# Minibinder design against a Bradyrhizobium DNA ligase family protein

The target is an ATP-dependent DNA ligase family profile domain-containing protein from an unclassified Bradyrhizobium, possibly a single domain of it.

Target sequence: MMVMQENDRVRLITKGGLDWSKRFPWIVESALKLRQQQFILDGEAVVLGVDGMSDFDALHSREHDQEAQFFAFDMLAGGGDDFRRLPLLLRKQNLAALLARGADGIHAHRSNKARSAPICFATPA

Starting binder: MLTDREKDLLASIIARGMGYSQSFSRQIVEILAWRHERDTGEPATYADLLRLINRMVDTAERAAQ

Computed backbone of the complex, before any changes:
Amino acid sequence: MMVMQENDRVRLITKGGLDWSKRFPWIVESALKLRQQQFILDGEAVVLGVDGMSDFDALHSREHDQEAQFFAFDMLAGGGDDFRRLPLLLRKQNLAALLARGADGIHAHRSNKARSAPICFATPA
Amino acid sequence: MLTDREKDLLASIIARGMGYSQSFSRQIVEILAWRHERDTGEPATYADLLRLINRMVDTAERAAQ
Repeated sequence: MMVMQENDRVRLITKGGLDWSKRFPWIVESALKLRQQQFILDGEAVVLGVDGMSDFDALHSREHDQEAQFFAFDMLAGGGDDFRRLPLLLRKQNLAALLARGADGIHAHRSNKARSAPICFATPA
Repeated sequence: MLTDREKDLLASIIARGMGYSQSFSRQIVEILAWRHERDTGEPATYADLLRLINRMVDTAERAAQ
């Protein structure tokens, strides 16, 4: 899922092109609290279980959408700049800087899901 | 292969439909094209991105206040 913000327009866009902005209000509120006015983040929406791990059943049930958080693993654009050509280290440094004054519903990388990042499922890049 | 003109046309659809500037919408088009190729193994066509962007705009309009 991508978080796309320009000024006060925040949208949560799934891989399939659905806008989940009304589904995940905590993610939207958290994005609006960030100090940058323009960015695109790549990551995933997660509902944490009682053990602090990703709870995919809770996310798919839609009974816990107000508790969903965003775990960002990349910053693709910021401040009008395209970050895709930057080394990953610099993209993650910019992501950490964006989230340094962050809100509770958006976190830098290190997903708490049951397995590591999606690459751990051998999905091609 | 998408041309600059095609990317600008797709960006104008995003800008109008989702309320973003043309420049930000162009960044969105570039990212969507890159993601399509990563996920499918094939370069995005204009038709592929137009279908996706039309769905994004449609769902964004329903979600907007």

All structures and binding outcomes here are computer predictions, not measurements.

Round 1. The binder mutations are Glu30→Ala in helix 2 and Ala64→Gly in helix 3, at residues that only graze target Arg84 and Lys22, respectively. Predicted affinity is essentially unchanged, and the starting design remains the running best. The smaller replacements graze the same partners, and binder Arg38 gains a salt bridge to target Asp42. Neither original side chain seems to contribute much here.

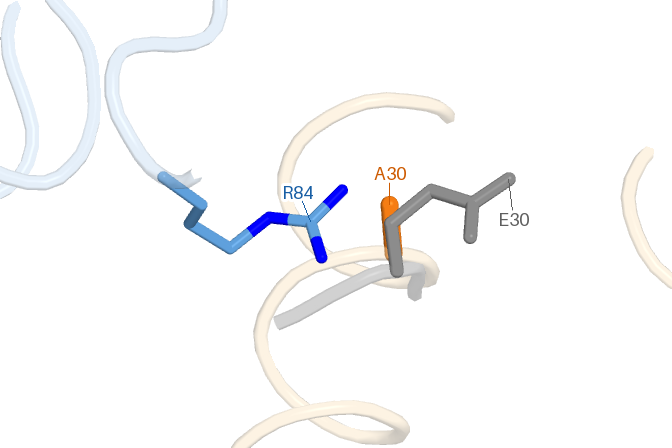
Glu30→Ala beside target Arg84, with the old side chain in gray, the new one in orange and target residues in blue. Dashes in these pictures mark polar contacts in a single prediction; the text counts only contacts that most of the models share.

Round 2. Ile31→Ala shortens a helix 2 side chain lying against target Met2, Ile40 and Leu76, while Ala60→Ser alters a helix 3 contact with target Arg11. The modelled interface improves, and both mutations enter the running best. Ala31 keeps Ile40 and Leu76, and Ser60 hydrogen-bonds to target Asp19. Binder Glu30, Arg35 and Arg38 gain contacts with target Arg84, Met2 and Asp42, respectively. Less bulk may let helix 2 settle closer, or the new hydroxyl may be responsible.

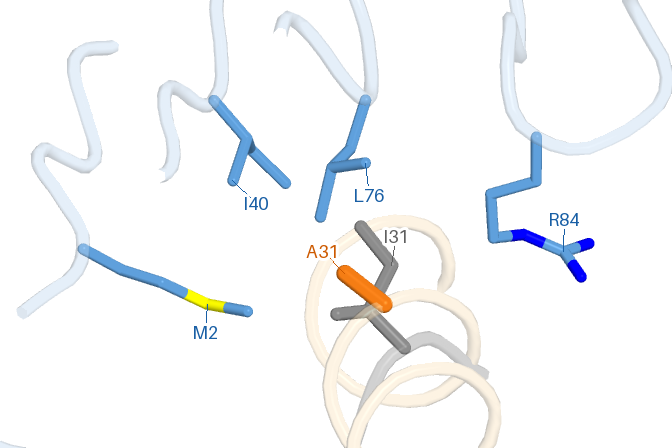
Ile31→Ala with target Met2, Ile40, Leu76 and Arg84.

Round 3. Trp34→Tyr and Arg38→Asp both fall in helix 2, where the tryptophan rests on target Leu76, Arg84 and Phe121 and the arginine pairs with target Asp42. Predicted binding holds steady, so the running best stays. Tyr34 retains Leu76 and Arg84 and hydrogen-bonds to target Arg91, while Asp38 touches target Arg115. The Asp42 salt bridge appears dispensable, unless these new contacts offset its loss.

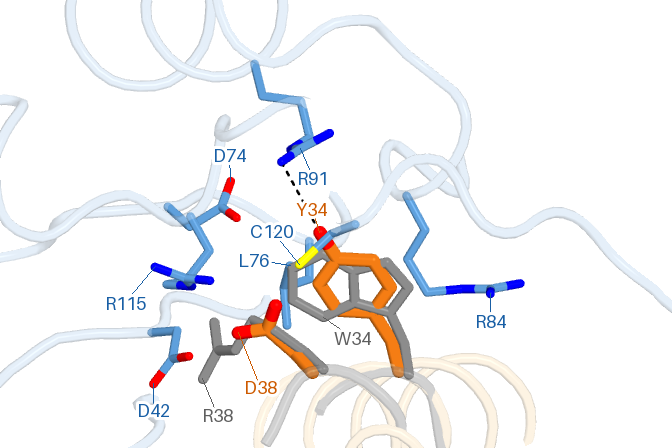
Trp34→Tyr and Arg38→Asp with target Asp42, Leu76, Arg84, Arg91 and Arg115.

Round 4. Ser21→Pro replaces a loop residue that hydrogen-bonds to target Glu6 through both backbone and side chain. Asp39→Gly, in helix 2, replaces the salt-bridge partner of target Lys15. The pair is predicted to impair binding and is dropped. Pro21 merely leans on Glu6, having neither a hydroxyl nor a backbone NH to donate, and Gly39 makes no lasting contact. Either polar loss could explain the decline.

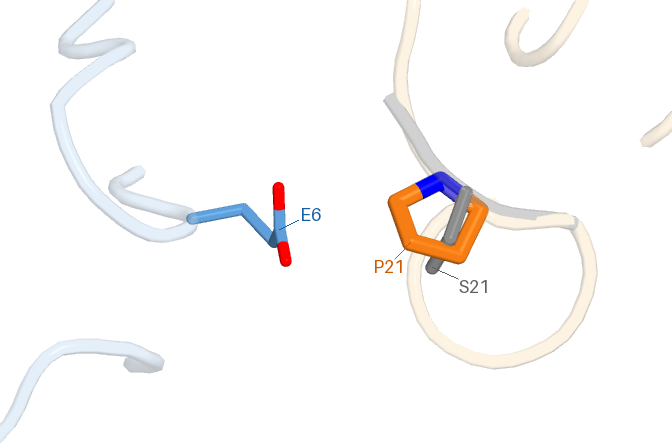
Ser21→Pro beside target Glu6.

Round 5. The mutations are Tyr20→Glu and Ala31→Asn. The loop tyrosine lies across target Met4, Glu6, Arg9 and Arg11 and hydrogen-bonds to the Met4 backbone, while the alanine touches target Ile40 and Leu76. Predicted affinity decreases sharply, and neither is kept. Glu20 forms salt bridges with Arg9 and Arg11 but brings its negative charge close to Glu6. Asn31 trades Ile40 for target Arg84. Ion pairs may be a poor substitute for the ring, and an amide probably suits the hydrophobic patch badly.

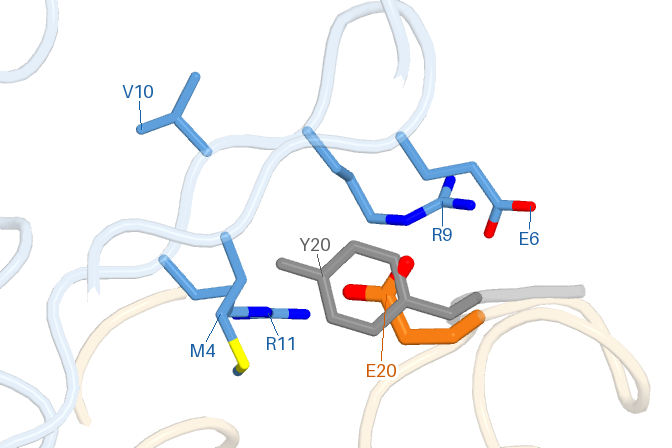
Tyr20→Glu with target Met4, Glu6, Arg9 and Arg11.

Round 6. Phe24→Ile changes a helix 2 ring nestled among target Met4, Gln5, Glu6, Gln38, Phe39 and Ile40. It comes with Ala31→Pro, at the contact with target Ile40 and Leu76. The modelled interface deteriorates severely, leaving the running best in place. Ile24 reaches only Glu6 and Gln38, and Pro31 touches Leu76 and target Arg84. Lost aromatic packing and a proline straining the helix are both plausible causes.

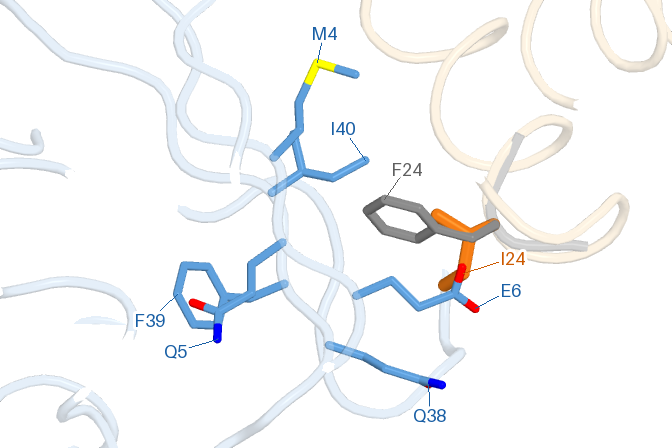
Phe24→Ile with target Met4, Gln5, Glu6, Gln38, Phe39 and Ile40.

Round 7. Phe24→Val is paired with Ile28→Phe, one helical turn along, where the isoleucine contacts target Met4 and Ile40. Predicted affinity decreases, and the pair is discarded. Like Ile24, Val24 touches only target Glu6 and Gln38. Phe28 keeps the isoleucine's partners and adds target Ile13, but a ring here apparently cannot make up for the one removed from position 24.

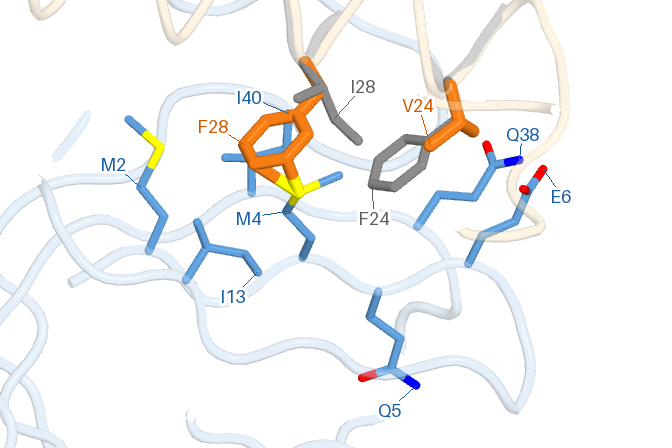
Phe24→Val and Ile28→Phe with target Met4, Glu6, Ile13, Gln38 and Ile40.

Round 8. Met18→Arg alters a helix 1 contact with target Arg11 and Ile13. Arg55→Thr shortens a helix 3 residue that hydrogen-bonds to the backbone of target Gly16 and lies against Gly17. Together they are predicted to impair binding and are not retained. Arg18 pairs with target Asp19 but sits near the like-charged Arg11. Thr55 keeps only Gly17, and binder Thr59 loses its hold on target Gly17, Leu18 and Asp19. Charge repulsion and a looser helix 3 may both contribute.

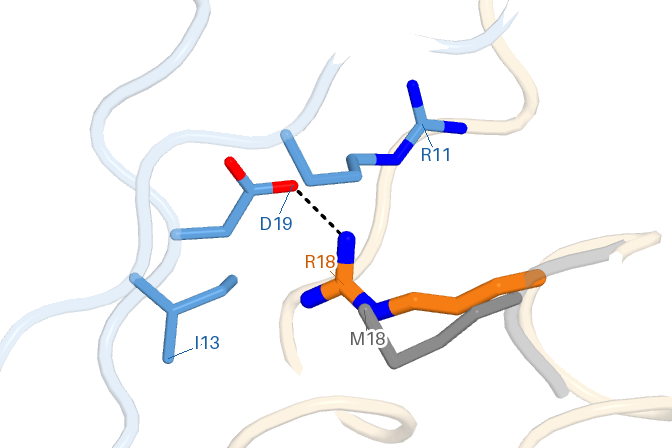
Met18→Arg with target Arg11, Ile13 and Asp19.

Round 9. The mutations are Arg35→His and Leu52→Met. In helix 2, the arginine lies along target Met2 and Lys15 and hydrogen-bonds to the Lys15 backbone; in helix 3, the leucine brushes target Lys15, Gly16 and Gly17. The modelled interface deteriorates, so the running best stands. His35 exchanges the arginine's contacts for a hydrogen bond to target Asp42, while Met52 stays peripheral. Lost reach at position 35 seems the likelier cause.

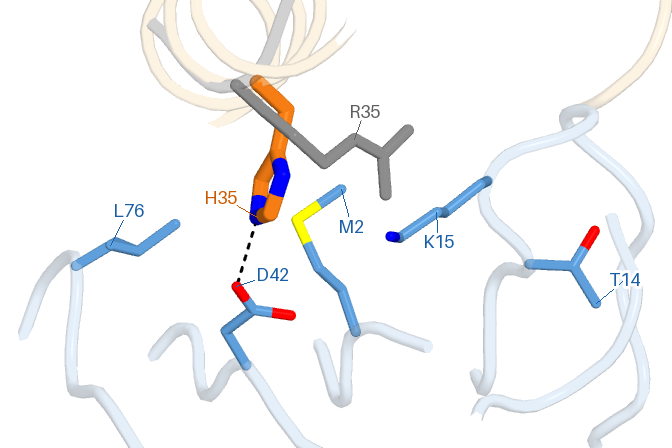
Arg35→His with target Met2, Lys15 and Asp42.

Round 10. Ala31→Thr enlarges the residue facing target Ile40 and Leu76. Ala63→Glu changes a helix 3 residue whose backbone hydrogen-bonds to target Lys22. Predicted affinity falls, and both are set aside. Thr31 adds target Met2, and Glu63 adds contacts with Lys22 and target Asp19, though binder Ser60 stops packing against Asp19. The contacts do not readily explain this result, although a polar, β-branched threonine may fit this helical site poorly.

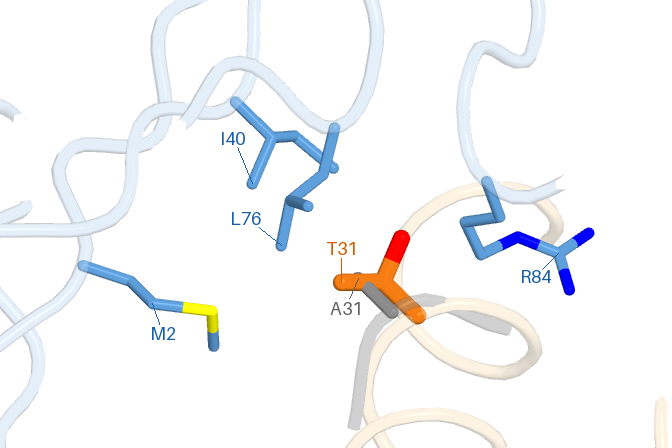
Ala31→Thr with target Met2, Ile40, Leu76 and Arg84.

Round 11. Gln27→Asn and Glu37→Gln are both in helix 2. Gln27 hydrogen-bonds to target Gln38 and the backbones of Gly80 and Asp81, whereas Glu37 has no stable partner. The modelled interface is no better or worse, and the running best is unchanged. Asn27 keeps the Gly80 bond and touches target Ala77, while Gln37 remains free. The glutamine's full hydrogen-bond network therefore seems unnecessary.

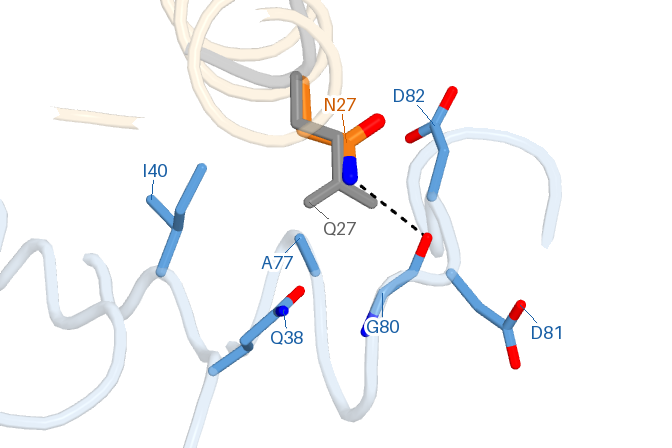
Gln27→Asn with target Gln38, Ala77, Gly80 and Asp81.

Round 12. Tyr20→Asp replaces the loop ring that covers target Met4, Glu6, Arg9 and Arg11, and Ala64→Val enlarges a residue skimming target Lys22. Predicted affinity decreases, and neither mutation is carried forward. The binder adopts a different pose, with Asp20 making no lasting contact and Val64 against target Leu18. Read alongside round 5, this suggests that the tyrosine helps position the binder in a way an acidic side chain cannot.

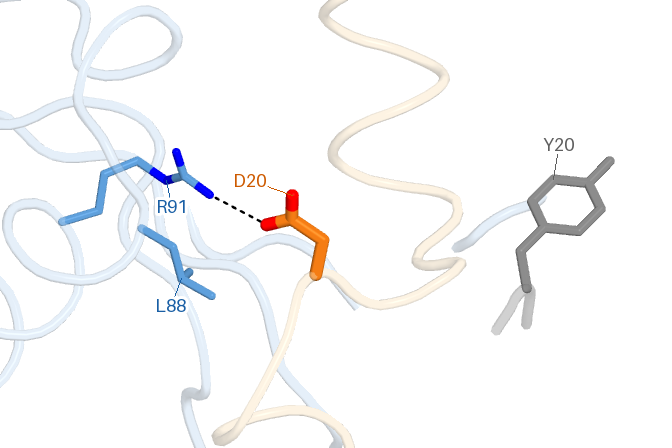
Tyr20→Asp, with the old binder laid onto the new pose and target Leu88 and Arg91 drawn.

Round 13. Leu52→Gln and Ser60→Gly change helix 3, where the leucine lightly touches target Lys15, Gly16 and Gly17 and the serine hydrogen-bonds to target Asp19. This combination is predicted to impair binding and is dropped. Gln52 disengages, and Gly60 only brushes target Arg11 and Asp19. The missing hydroxyl fits the result, but glycine's tendency to loosen helices or the loss of the leucine could also matter.

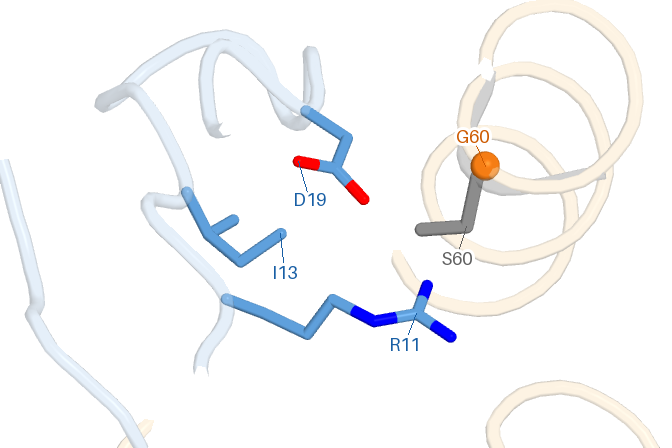
Ser60→Gly with target Arg11, Ile13 and Asp19.

Round 14. Ile13→Arg in helix 1 and Asp48→Gln in helix 3 alter binder residues with no consistent target contact. Predicted affinity stays level, as does the running best. Neither replacement engages the target, which probably explains why the changes in charge are tolerated.

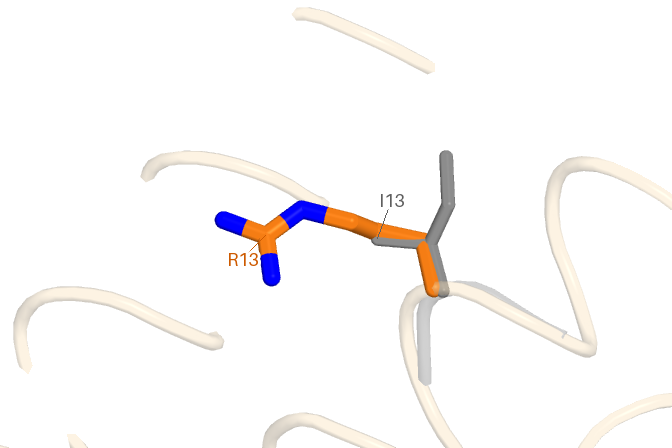
Ile13→Arg, with no target residue close enough to draw.

Round 15. Phe24→Ile returns, again replacing the ring among target Met4, Gln5, Glu6, Gln38, Phe39 and Ile40. Its partner is Arg35→Met, at the contact with target Met2 and Lys15. Predicted affinity decreases steeply, and the pair is discarded. Ile24 again holds only Glu6 and Gln38, while Met35 lies on Met2 and target Leu76, without Lys15. Every variant lacking Phe24 fares worse, which implicates the ring, although none changes it alone.

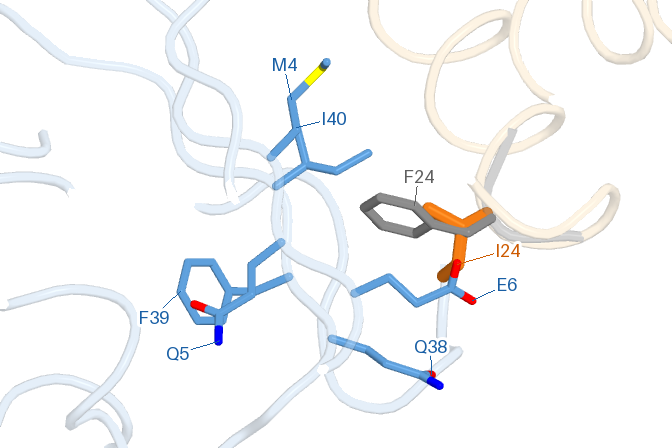
Phe24→Ile with target Met4, Gln5, Glu6, Gln38, Phe39 and Ile40.

Round 16. Arg35→Tyr revisits the residue spanning target Met2 and Lys15, together with Glu37→Val at a position lacking a stable partner. The modelled interface deteriorates, and neither is kept. Tyr35 retains Met2 and hydrogen-bonds to target Asp42, while Val37 stays unengaged. Both position 35 and binder Asp39 lose their links to Lys15. As with histidine, a bond to Asp42 appears not to replace what the arginine provides.

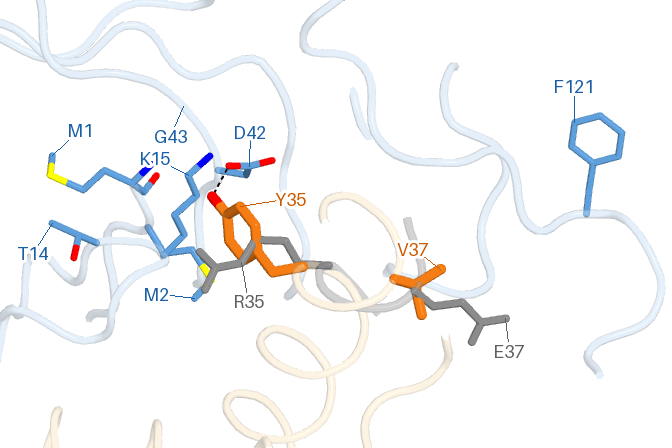
Arg35→Tyr and Glu37→Val with target Met2, Lys15 and Asp42.

Round 17. Gln27→Leu replaces the helix 2 amide bonded to target Gln38, Gly80 and Asp81. Leu32→Phe enlarges a residue in the same helix that just reaches target Met2 and Met4. The pair is predicted to improve binding, and both join the running best. Leu27 lies against target Ala77, Gly80 and Asp82, Phe32 packs against both methionines, and binder Ala31 picks up Met2. Broader nonpolar packing probably outweighs the lost hydrogen bonds, though the credit cannot be divided between the mutations.

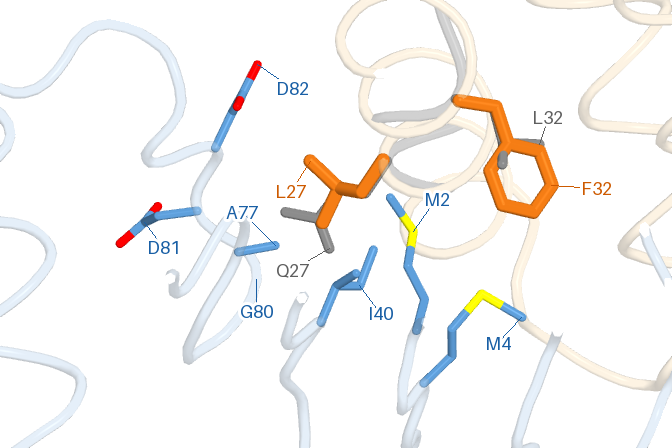
Gln27→Leu and Leu32→Phe with target Met2, Met4, Ala77, Gly80 and Asp82.

Round 18. Glu30→Arg reverses the charge of a residue now salt-bridged to target Arg84, and Trp34→Tyr changes the ring on target Leu76 and Arg84. Predicted binding is about the same, so the running best is retained. Arg30 still touches Arg84 despite their like charges. Tyr34 keeps the tryptophan's partners, adds target Cys120 and hydrogen-bonds to target Arg91. The salt bridge may be worth little, or the tyrosine may compensate.

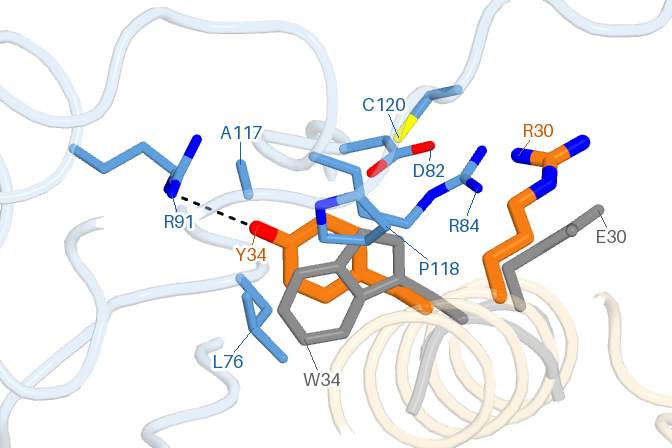
Trp34→Tyr and Glu30→Arg with target Leu76, Arg84, Arg91 and Cys120.

The best design overall comes from round 17 and carries Gln27→Leu, Ile31→Ala, Leu32→Phe and Ala60→Ser. Its interface is confidently modelled, and its predicted binding is far better than that of the starting design.

Final binder: MLTDREKDLLASIIARGMGYSQSFSRLIVEAFAWRHERDTGEPATYADLLRLINRMVDTSERAAQ

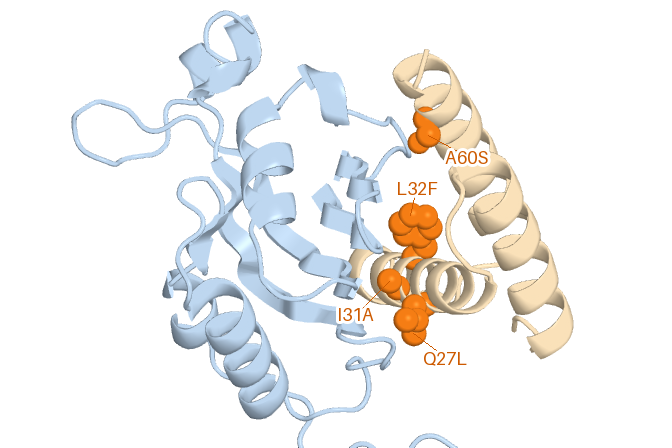
The final complex, with the target in pale blue, the binder in pale orange and side chains that differ from the start as orange spheres.

Because the mutations come in pairs, preferences at single positions are inferences. The predictions favor a hydrophobic helix 2 face over target Met2, Met4, Ile40 and Leu76, with phenylalanines at binder positions 24 and 32, Ile28 between them and a small alanine at 31. Leu27 extends this face toward target Ala77 and Gly80. In the preceding loop, they favor Tyr20 across target Glu6, Arg9 and Arg11, and a hydrogen-bond donor such as Ser21 for Glu6.

Along the target loop from Lys15 to Asp19, the predictions favor keeping the binder's long Arg35 and acidic Asp39 at Lys15, the backbone hydrogen bonds of Arg55, Met56 and Thr59, and the Ser60 hydroxyl at Asp19. Binder positions 13, 30, 38 and 48 appear tolerant, and 34 accepts tryptophan or tyrosine. They disfavor smaller aliphatic residues at 24, acids at 20, proline at 21 or 31, polar residues at 31 and a positive charge at 18 beside target Arg11. New salt bridges appear to be no substitute for well-placed aromatic packing.